Engineer: The target is a DRBM domain-containing protein from Trifolieae, possibly just one domain of it: MYKAQLQELCQRQMWNLPKYSTQQNGGLPHNPSFKASVVVNGVTFITSDAFKTTKEAQNQAALVAFTNLSSSPPSGTLSLHVFALFP

The starting binder is a nanobody: QVQLQESGGGTVQPGGSLKLSCSAAPEYSSRLEFTGWFRQAPGQEREFVAGIIRRNGDTYYADSVKGRFTISRDNAMNAVYLQMNSVKAEDTAVYYCAASSRDVIITSPRMYDYWGQGTQVTVSS

Predicted complex (target, then binder):
């Protein structure tokens, strides 16, 4: 879900599509875990939590990026938005 | 208000080492999940160097410093350190500590509200 929303945001802003990277986040033998990052307009967003699948990890990275970038900037800033939840 | 204090800056020769520290008042340090370092050279934008997450110890480094710098956390001292080894002329900058209550690492400096005053690192022969 958030991957599609993030892609749509990039298309509206005329930015390159999001670039995801996923790494295995630990050496648990029977319980693999993954951490993901996404790059949007030169800014990297990395989740701190491990997920059971690469899909879940990327979806969380997309959520983080989308929520940080979807705020309305006062002057059309391309790389940064501030969460409305904190001053 | 969260207050961050950096220390450890100075002049160092190329190939040398320097250790920076960043601390927050004890009443706030347990609420900060992200702590990290940015740097700004003259005429350039502030750029991400390294970050660490309190809960799980995860770290992330800019490509330009991987293998040379190490970020670490001492919970007893409520401090985060940046060990700078094999320093190069391009490492010359003002180094800023940044922090957030968010449990994520974001490489844009505009995403952070809590900053230290900066400490100068100069790499010169």
């Amino acid at each position: 879900m958030y991957k599609a929303q993030l892609q749509e945001l990039c298309q509206r802003q005329m930015w390159n599509l999001p670039k995801y990277s996923t790494q295995q986040n630990g050496g648990l033998p029977h319980n693999p875990s993954f951490k993901a990052s996404v790059v949007v307009n030169g800014v990297t967003f990395i989740t701190s939590d491990a997920f059971k699948t690469t899909k879940e990890a990327q979806n969380q990275a997309a959520l983080v990026a989308f929520t940080n970038l979807s705020s309305s900037p006062p002057s059309g800033t391309l790389s940064l938005h501030v969460f409305a939840l904190f001053p | 208000q969260v207050q961050l204090q950096e220390s450890g800056g100075g002049t160092v020769q190329p190939g040398g080492s320097l250790k920076l520290s960043c601390s927050a008042a004890p009443e706030y340090s347990s609420r900060l999940e992200f702590t990290g370092w940015f740097r700004q050279a003259p005429g350039q934008e502030r750029e991400f160097v390294a970050g660490i997450i309190r809960r799980n110890g995860d770290t992330y480094y800019a490509d330009s410093v991987k293998g040379r710098f190490t970020i670490s956390r001492d919970n007893a001292m409520n401090a985060v350190y940046l060990q700078m080894n094999s320093v190069k002329a391009e490492d010359t900058a003002v180094y800023y500590c940044a922090a957030s209550s968010r449990d994520v690492i974001i490489t844009s400096p505009r995403m952070y509200d809590y900053w230290g005053q900066g400490t100068q690192v100069t790499v010169s022969s």

How does it sit?

Analyst: Every structure and outcome here is computed from models, not measured. With residues numbered sequentially along each chain, the binder's CDR3 lies along a target strand, Ile105 and Thr107 pairing backbones with target Ile46 and Thr44. In CDR2, Arg55 and Asp58 form salt bridges with target Asp49 and Lys35.

Engineer: Take the binder changes Arg102Val + Asp113Val, both in CDR3. Arg102 hydrogen-bonds to target Asn68, while Asp113 has no steady contact. Is this variant stronger or weaker than the incumbent, our best design so far?

Analyst: Weaker, by prediction. Neither valine holds a contact, and the pose shifts, bringing binder Val2, Leu32 and Ser101 against target Phe86. The lost hydrogen bond may matter, but the changes aren't separated.

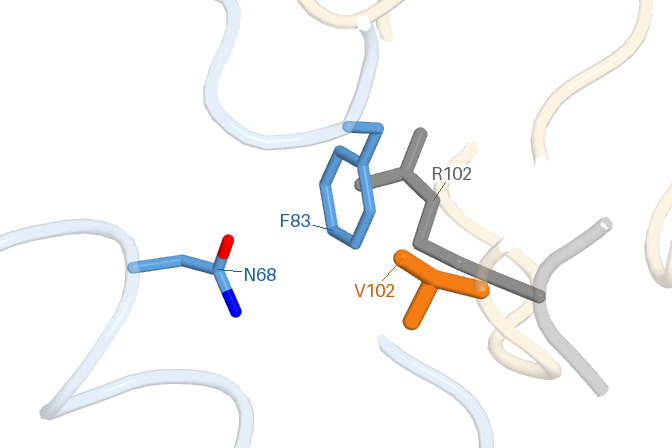
Arg102Val near target Asn68 and Phe83, with the old side chain gray, the new one orange and target residues blue. Throughout, dashed lines are the polar contacts of just the one model drawn; the text counts only contacts that most of the models share.

Engineer: Arg102Thr + Thr107Val also replaces the threonine that hydrogen-bonds to and packs against target Thr44. Does it bind more tightly?

Analyst: No, far less tightly in the prediction, and no reliable pose emerges. Valine lacks threonine's hydroxyl and threonine lacks arginine's reach, so either could contribute.

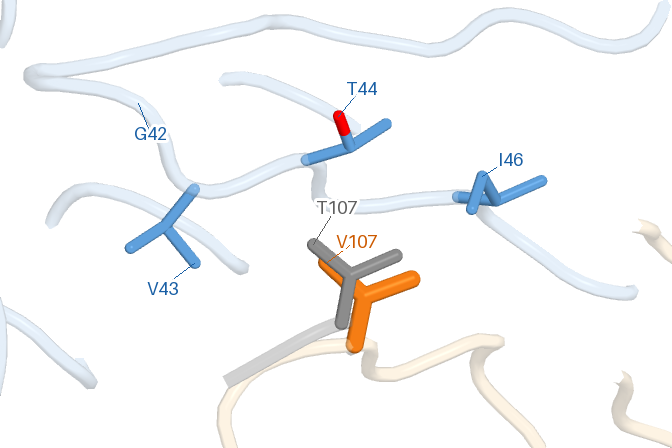
Thr107Val, laid onto the earlier design's pose, beside target Gly42, Val43, Thr44 and Ile46.

Engineer: In Ile53Tyr + Asp103Ser, CDR2's Ile53 rests on target Ser48. CDR3's Asp103 hydrogen-bonds to that serine, close to the like-charged target Asp49. Would the pair help or hurt?

Analyst: It is predicted to hurt badly, leaving the binder without a convincing placement. Any relief of charge repulsion may be outweighed by disturbing the contacts around Ser48.

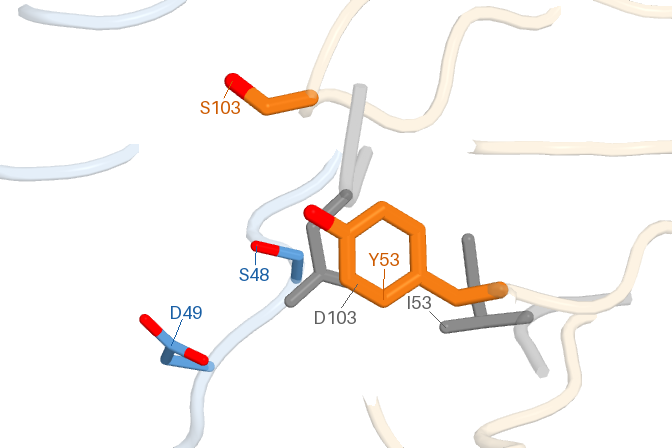
Asp103Ser and Ile53Tyr with target Ser48 and Asp49.

Engineer: CDR3's Met111 packs against target Asn68. Is Met111Phe likely to be harmful?

Analyst: No, it is predicted to be beneficial, and becomes the incumbent. Phenylalanine keeps that contact and also reaches target Phe45. Its broad, rigid ring probably covers this patch between strand and helix better than methionine does.

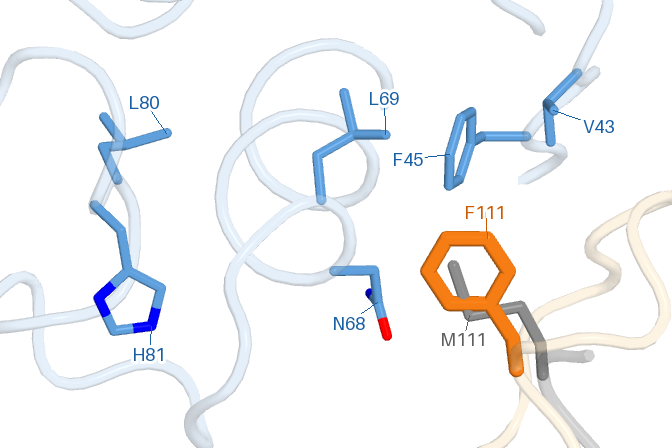
Met111Phe among target Val43, Phe45, Asn68 and Leu69.

Engineer: Thr107Asp replaces the threonine paired with target Thr44. Does it retain less affinity than the incumbent?

Analyst: Yes, its predicted affinity is lower. Yet the old contacts persist, aspartate adds a hydrogen bond to Thr44, and binder Tyr60 gains one to target Lys35. The contacts don't explain the loss, though threonine's branched shape generally suits strands better.

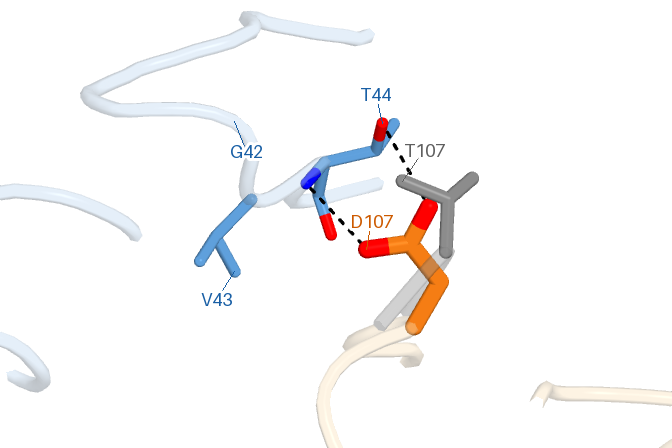
Thr107Asp beside target Gly42, Val43 and Thr44.

Engineer: And Thr107Asn, at that same Thr44 pairing: stronger or weaker?

Analyst: Much weaker, as modelled. Asparagine bonds to Thr44 as aspartate does, while binder Ile106 loses touch with target Asn68. Since a neutral replacement also loses, shape seems a likelier explanation than charge alone.

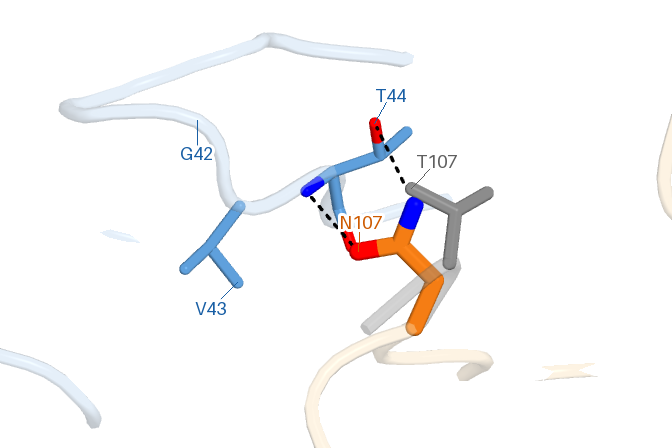
Thr107Asn beside target Gly42, Val43 and Thr44.

Engineer: Glu33Lys + Phe34Val alters CDR1 residues with no steady target contact. Is binding tighter?

Analyst: Yes, it is predicted to be tighter, and both changes carry forward. Neither new residue engages the target, but binder Val104 gains packing on target Phe45 and Ile46, while Ile106 leaves Asn68. An indirect adjustment of CDR3 is plausible, with neither change individually creditable.

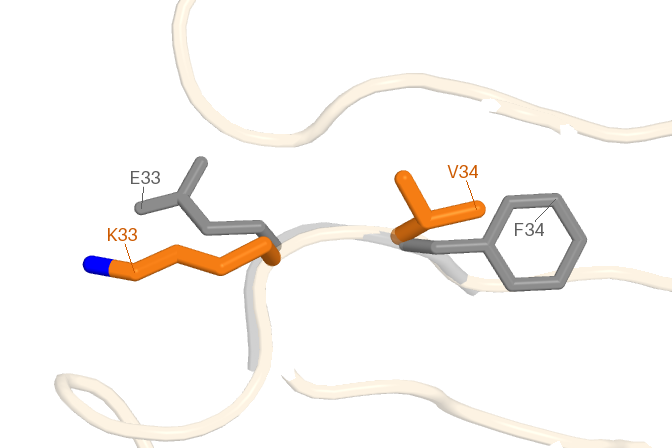
Glu33Lys and Phe34Val, with the old binder laid onto the new pose and no target residue close enough to draw.

Engineer: Tyr112Trp + Asp113Glu involves CDR3 residues that also lack steady contacts. Help or hurt?

Analyst: Neither, really, in the prediction, so the incumbent stays. Binder Ile106 regains target Asn68, but the larger side chains find no lasting partner, which may be why little changes.

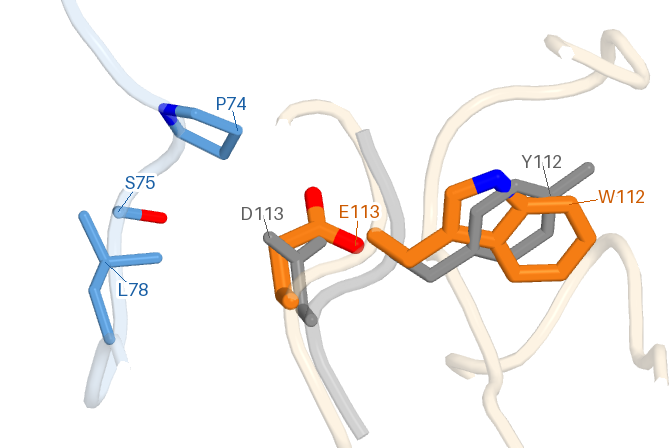
Asp113Glu and Tyr112Trp near target Pro74, Ser75 and Leu78.

Engineer: Ile53Phe replaces the isoleucine resting on target Ser48. Is that likely to harm binding?

Analyst: No, the models favor it, making it the incumbent. The ring spans target Thr47 and Ser48, probably covering more surface. Binder Ile106 returns to target Asn68, while Val104 lets go of Ile46. So a ring fits here, and the earlier tyrosine variant may have suffered from its hydroxyl or from Asp103Ser.

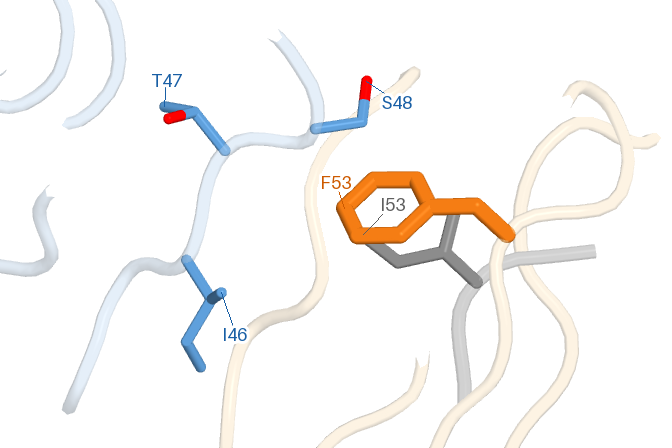
Ile53Phe beside target Ile46, Thr47 and Ser48.

Engineer: CDR3's Ile106 lies against target Phe45 and Asn68. Does Ile106Gly retain less affinity?

Analyst: Yes, far less is predicted. Glycine only grazes target Thr44, the pose moves, and binder Phe111 picks up target Val43. Removing the side chain probably empties a hydrophobic contact and loosens the backbone between the strand-pairing residues.

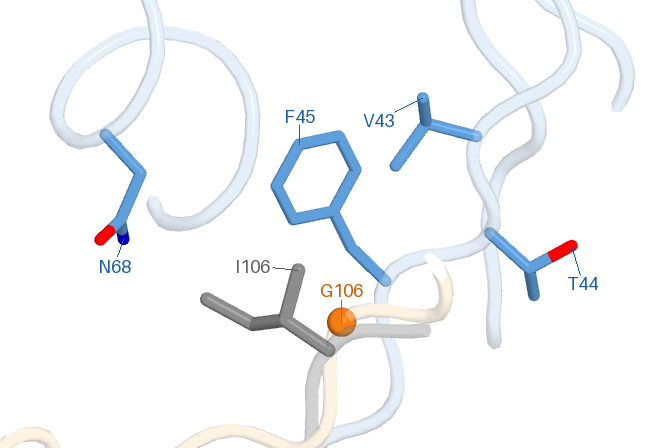
Ile106Gly with target Val43, Thr44, Phe45 and Asn68.

Engineer: Arg110, also in CDR3, just brushes target Leu69, Pro73 and Ala84. Is Arg110Ile a stronger or weaker binder?

Analyst: Neither; predicted binding is about equivalent, and the change isn't kept. Isoleucine packs on target Leu85, but this position seems too peripheral for that to matter.

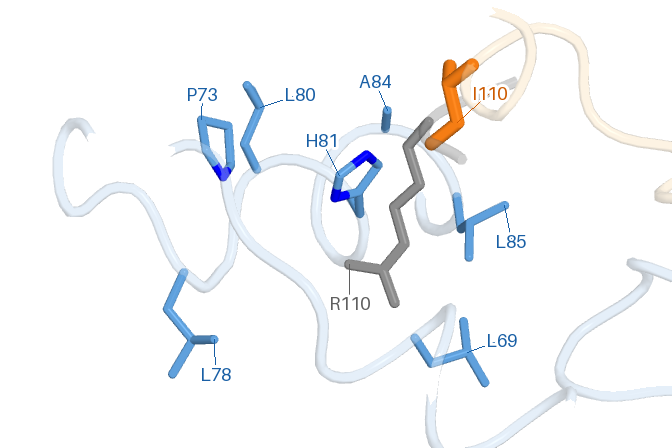
Arg110Ile near target Leu69, Pro73, Ala84 and Leu85.

Engineer: Phe111Asn replaces the ring lying on target Phe45 and Asn68. Does it bind more tightly?

Analyst: No, less tightly, by prediction. Asparagine makes no stable contact, the pose shifts, and binder Ile106 loses target Asn68. Taken with methionine and phenylalanine, this suggests the site rewards nonpolar bulk.

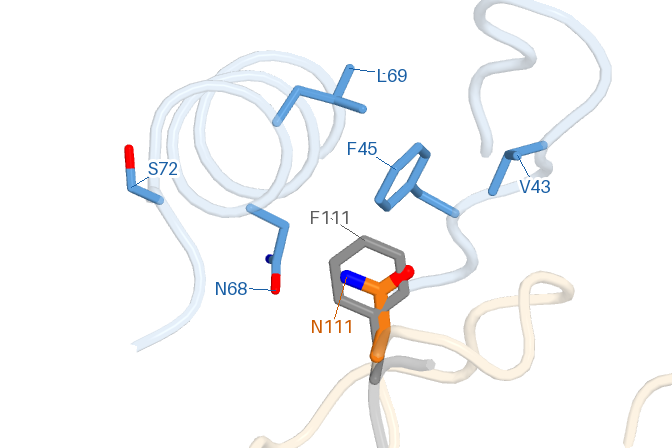
Phe111Asn with target Val43, Phe45, Asn68 and Leu69.

Engineer: CDR3's Pro109 has no consistent target contact. Would Pro109Phe help or hurt?

Analyst: Neither is expected, so proline stays. The phenylalanine finds no steady partner either, and added bulk presumably needs a surface to rest on.

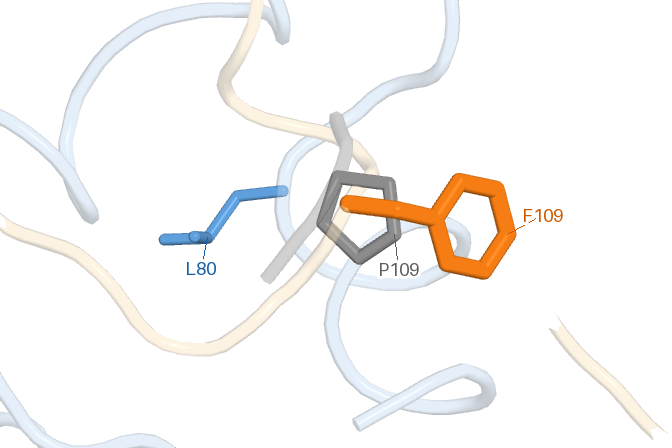
Pro109Phe near target Leu80.

Engineer: CDR2's Tyr60 packs on target Ile46. Is Tyr60His likely to be harmful?

Analyst: No, it is predicted to be roughly neutral, and the incumbent stands. Histidine keeps the Ile46 contact, and binder Arg110 gains one with target Pro87. A smaller ring apparently suffices.

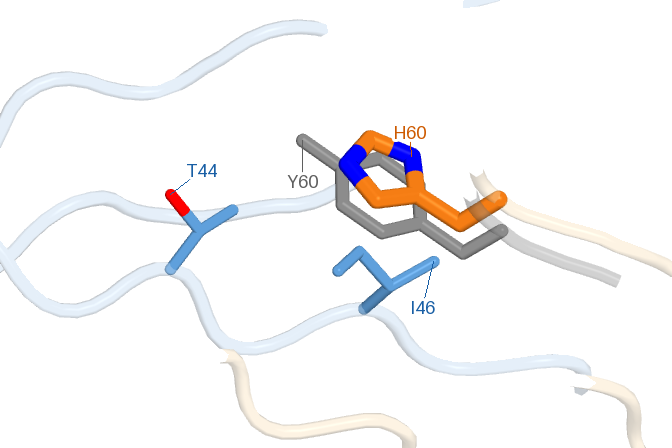
Tyr60His beside target Thr44 and Ile46.

Engineer: Arg110Gly removes the side chain skimming target Leu69, Pro73 and Ala84. Does it retain less affinity?

Analyst: No, computed affinity is about the same, and arginine stays. The pose shifts, with glycine lightly touching target Phe83. As with isoleucine, the side chain here appears to matter little.

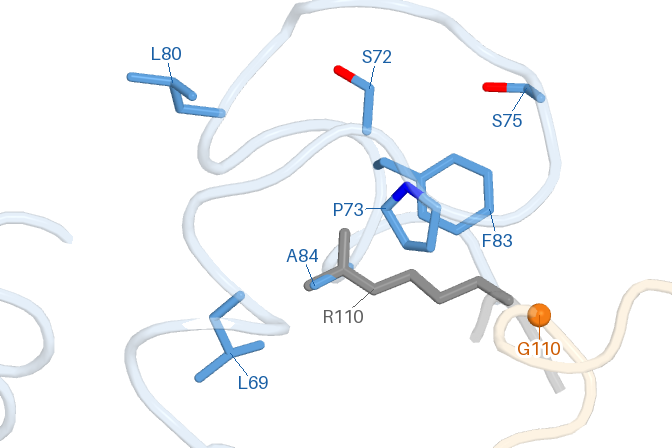
Arg110Gly near target Leu69, Pro73, Phe83 and Ala84.

Engineer: What about Pro109Gly, again replacing the proline without a steady contact: stronger or weaker?

Analyst: About equal in the prediction, so it isn't adopted. Glycine makes no lasting contact, and proline's rigidity seems dispensable here.

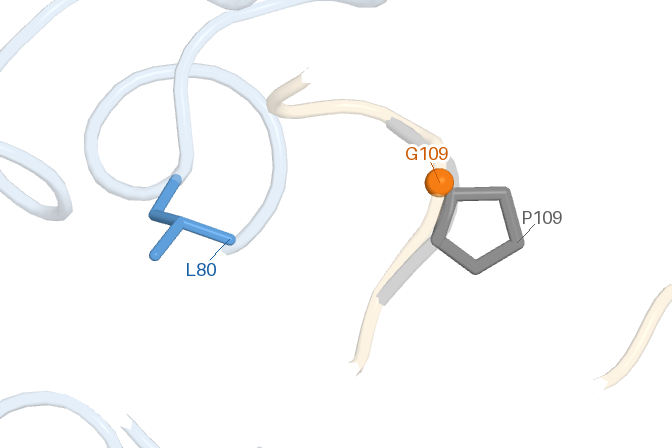
Pro109Gly near target Leu80.

Engineer: Which design comes out best overall?

Analyst: The one carrying Glu33Lys + Phe34Val + Ile53Phe + Met111Phe: QVQLQESGGGTVQPGGSLKLSCSAAPEYSSRLKVTGWFRQAPGQEREFVAGIFRRNGDTYYADSVKGRFTISRDNAMNAVYLQMNSVKAEDTAVYYCAASSRDVIITSPRFYDYWGQGTQVTVSS

It is predicted to bind far better than the start, with a confidently modelled interface in which binder framework residues Arg46 and Trp115 also pack on target Leu85.

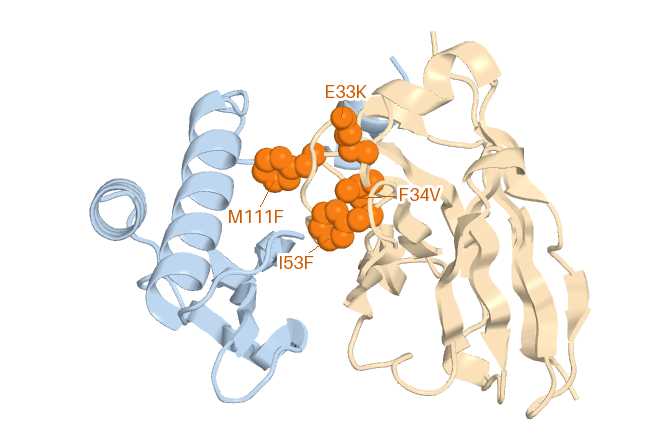
The final complex, with the target pale blue, the binder pale orange and side chains that differ from the start as orange spheres.

Engineer: So what does this target want from a binder?

Analyst: The predictions favor a CDR3 paired with the target strand at Thr44 and Ile46, through binder Ile105 and Thr107, with threonine preferred over aspartate or asparagine. They favor nonpolar bulk over target Phe45 and Asn68, supplied by binder Ile106 and Phe111, and phenylalanine at binder position 53 against target Thr47 and Ser48. The salt bridges from binder Arg55 and Asp58 persist but are untested.

Binder positions 109 and 110 look tolerant, and 60 accepts histidine. The models disfavor stripping the side chain at 106 or putting a small polar one at 111. Replacing binder Arg102 or Asp103 also looks risky, although that evidence comes only from paired changes.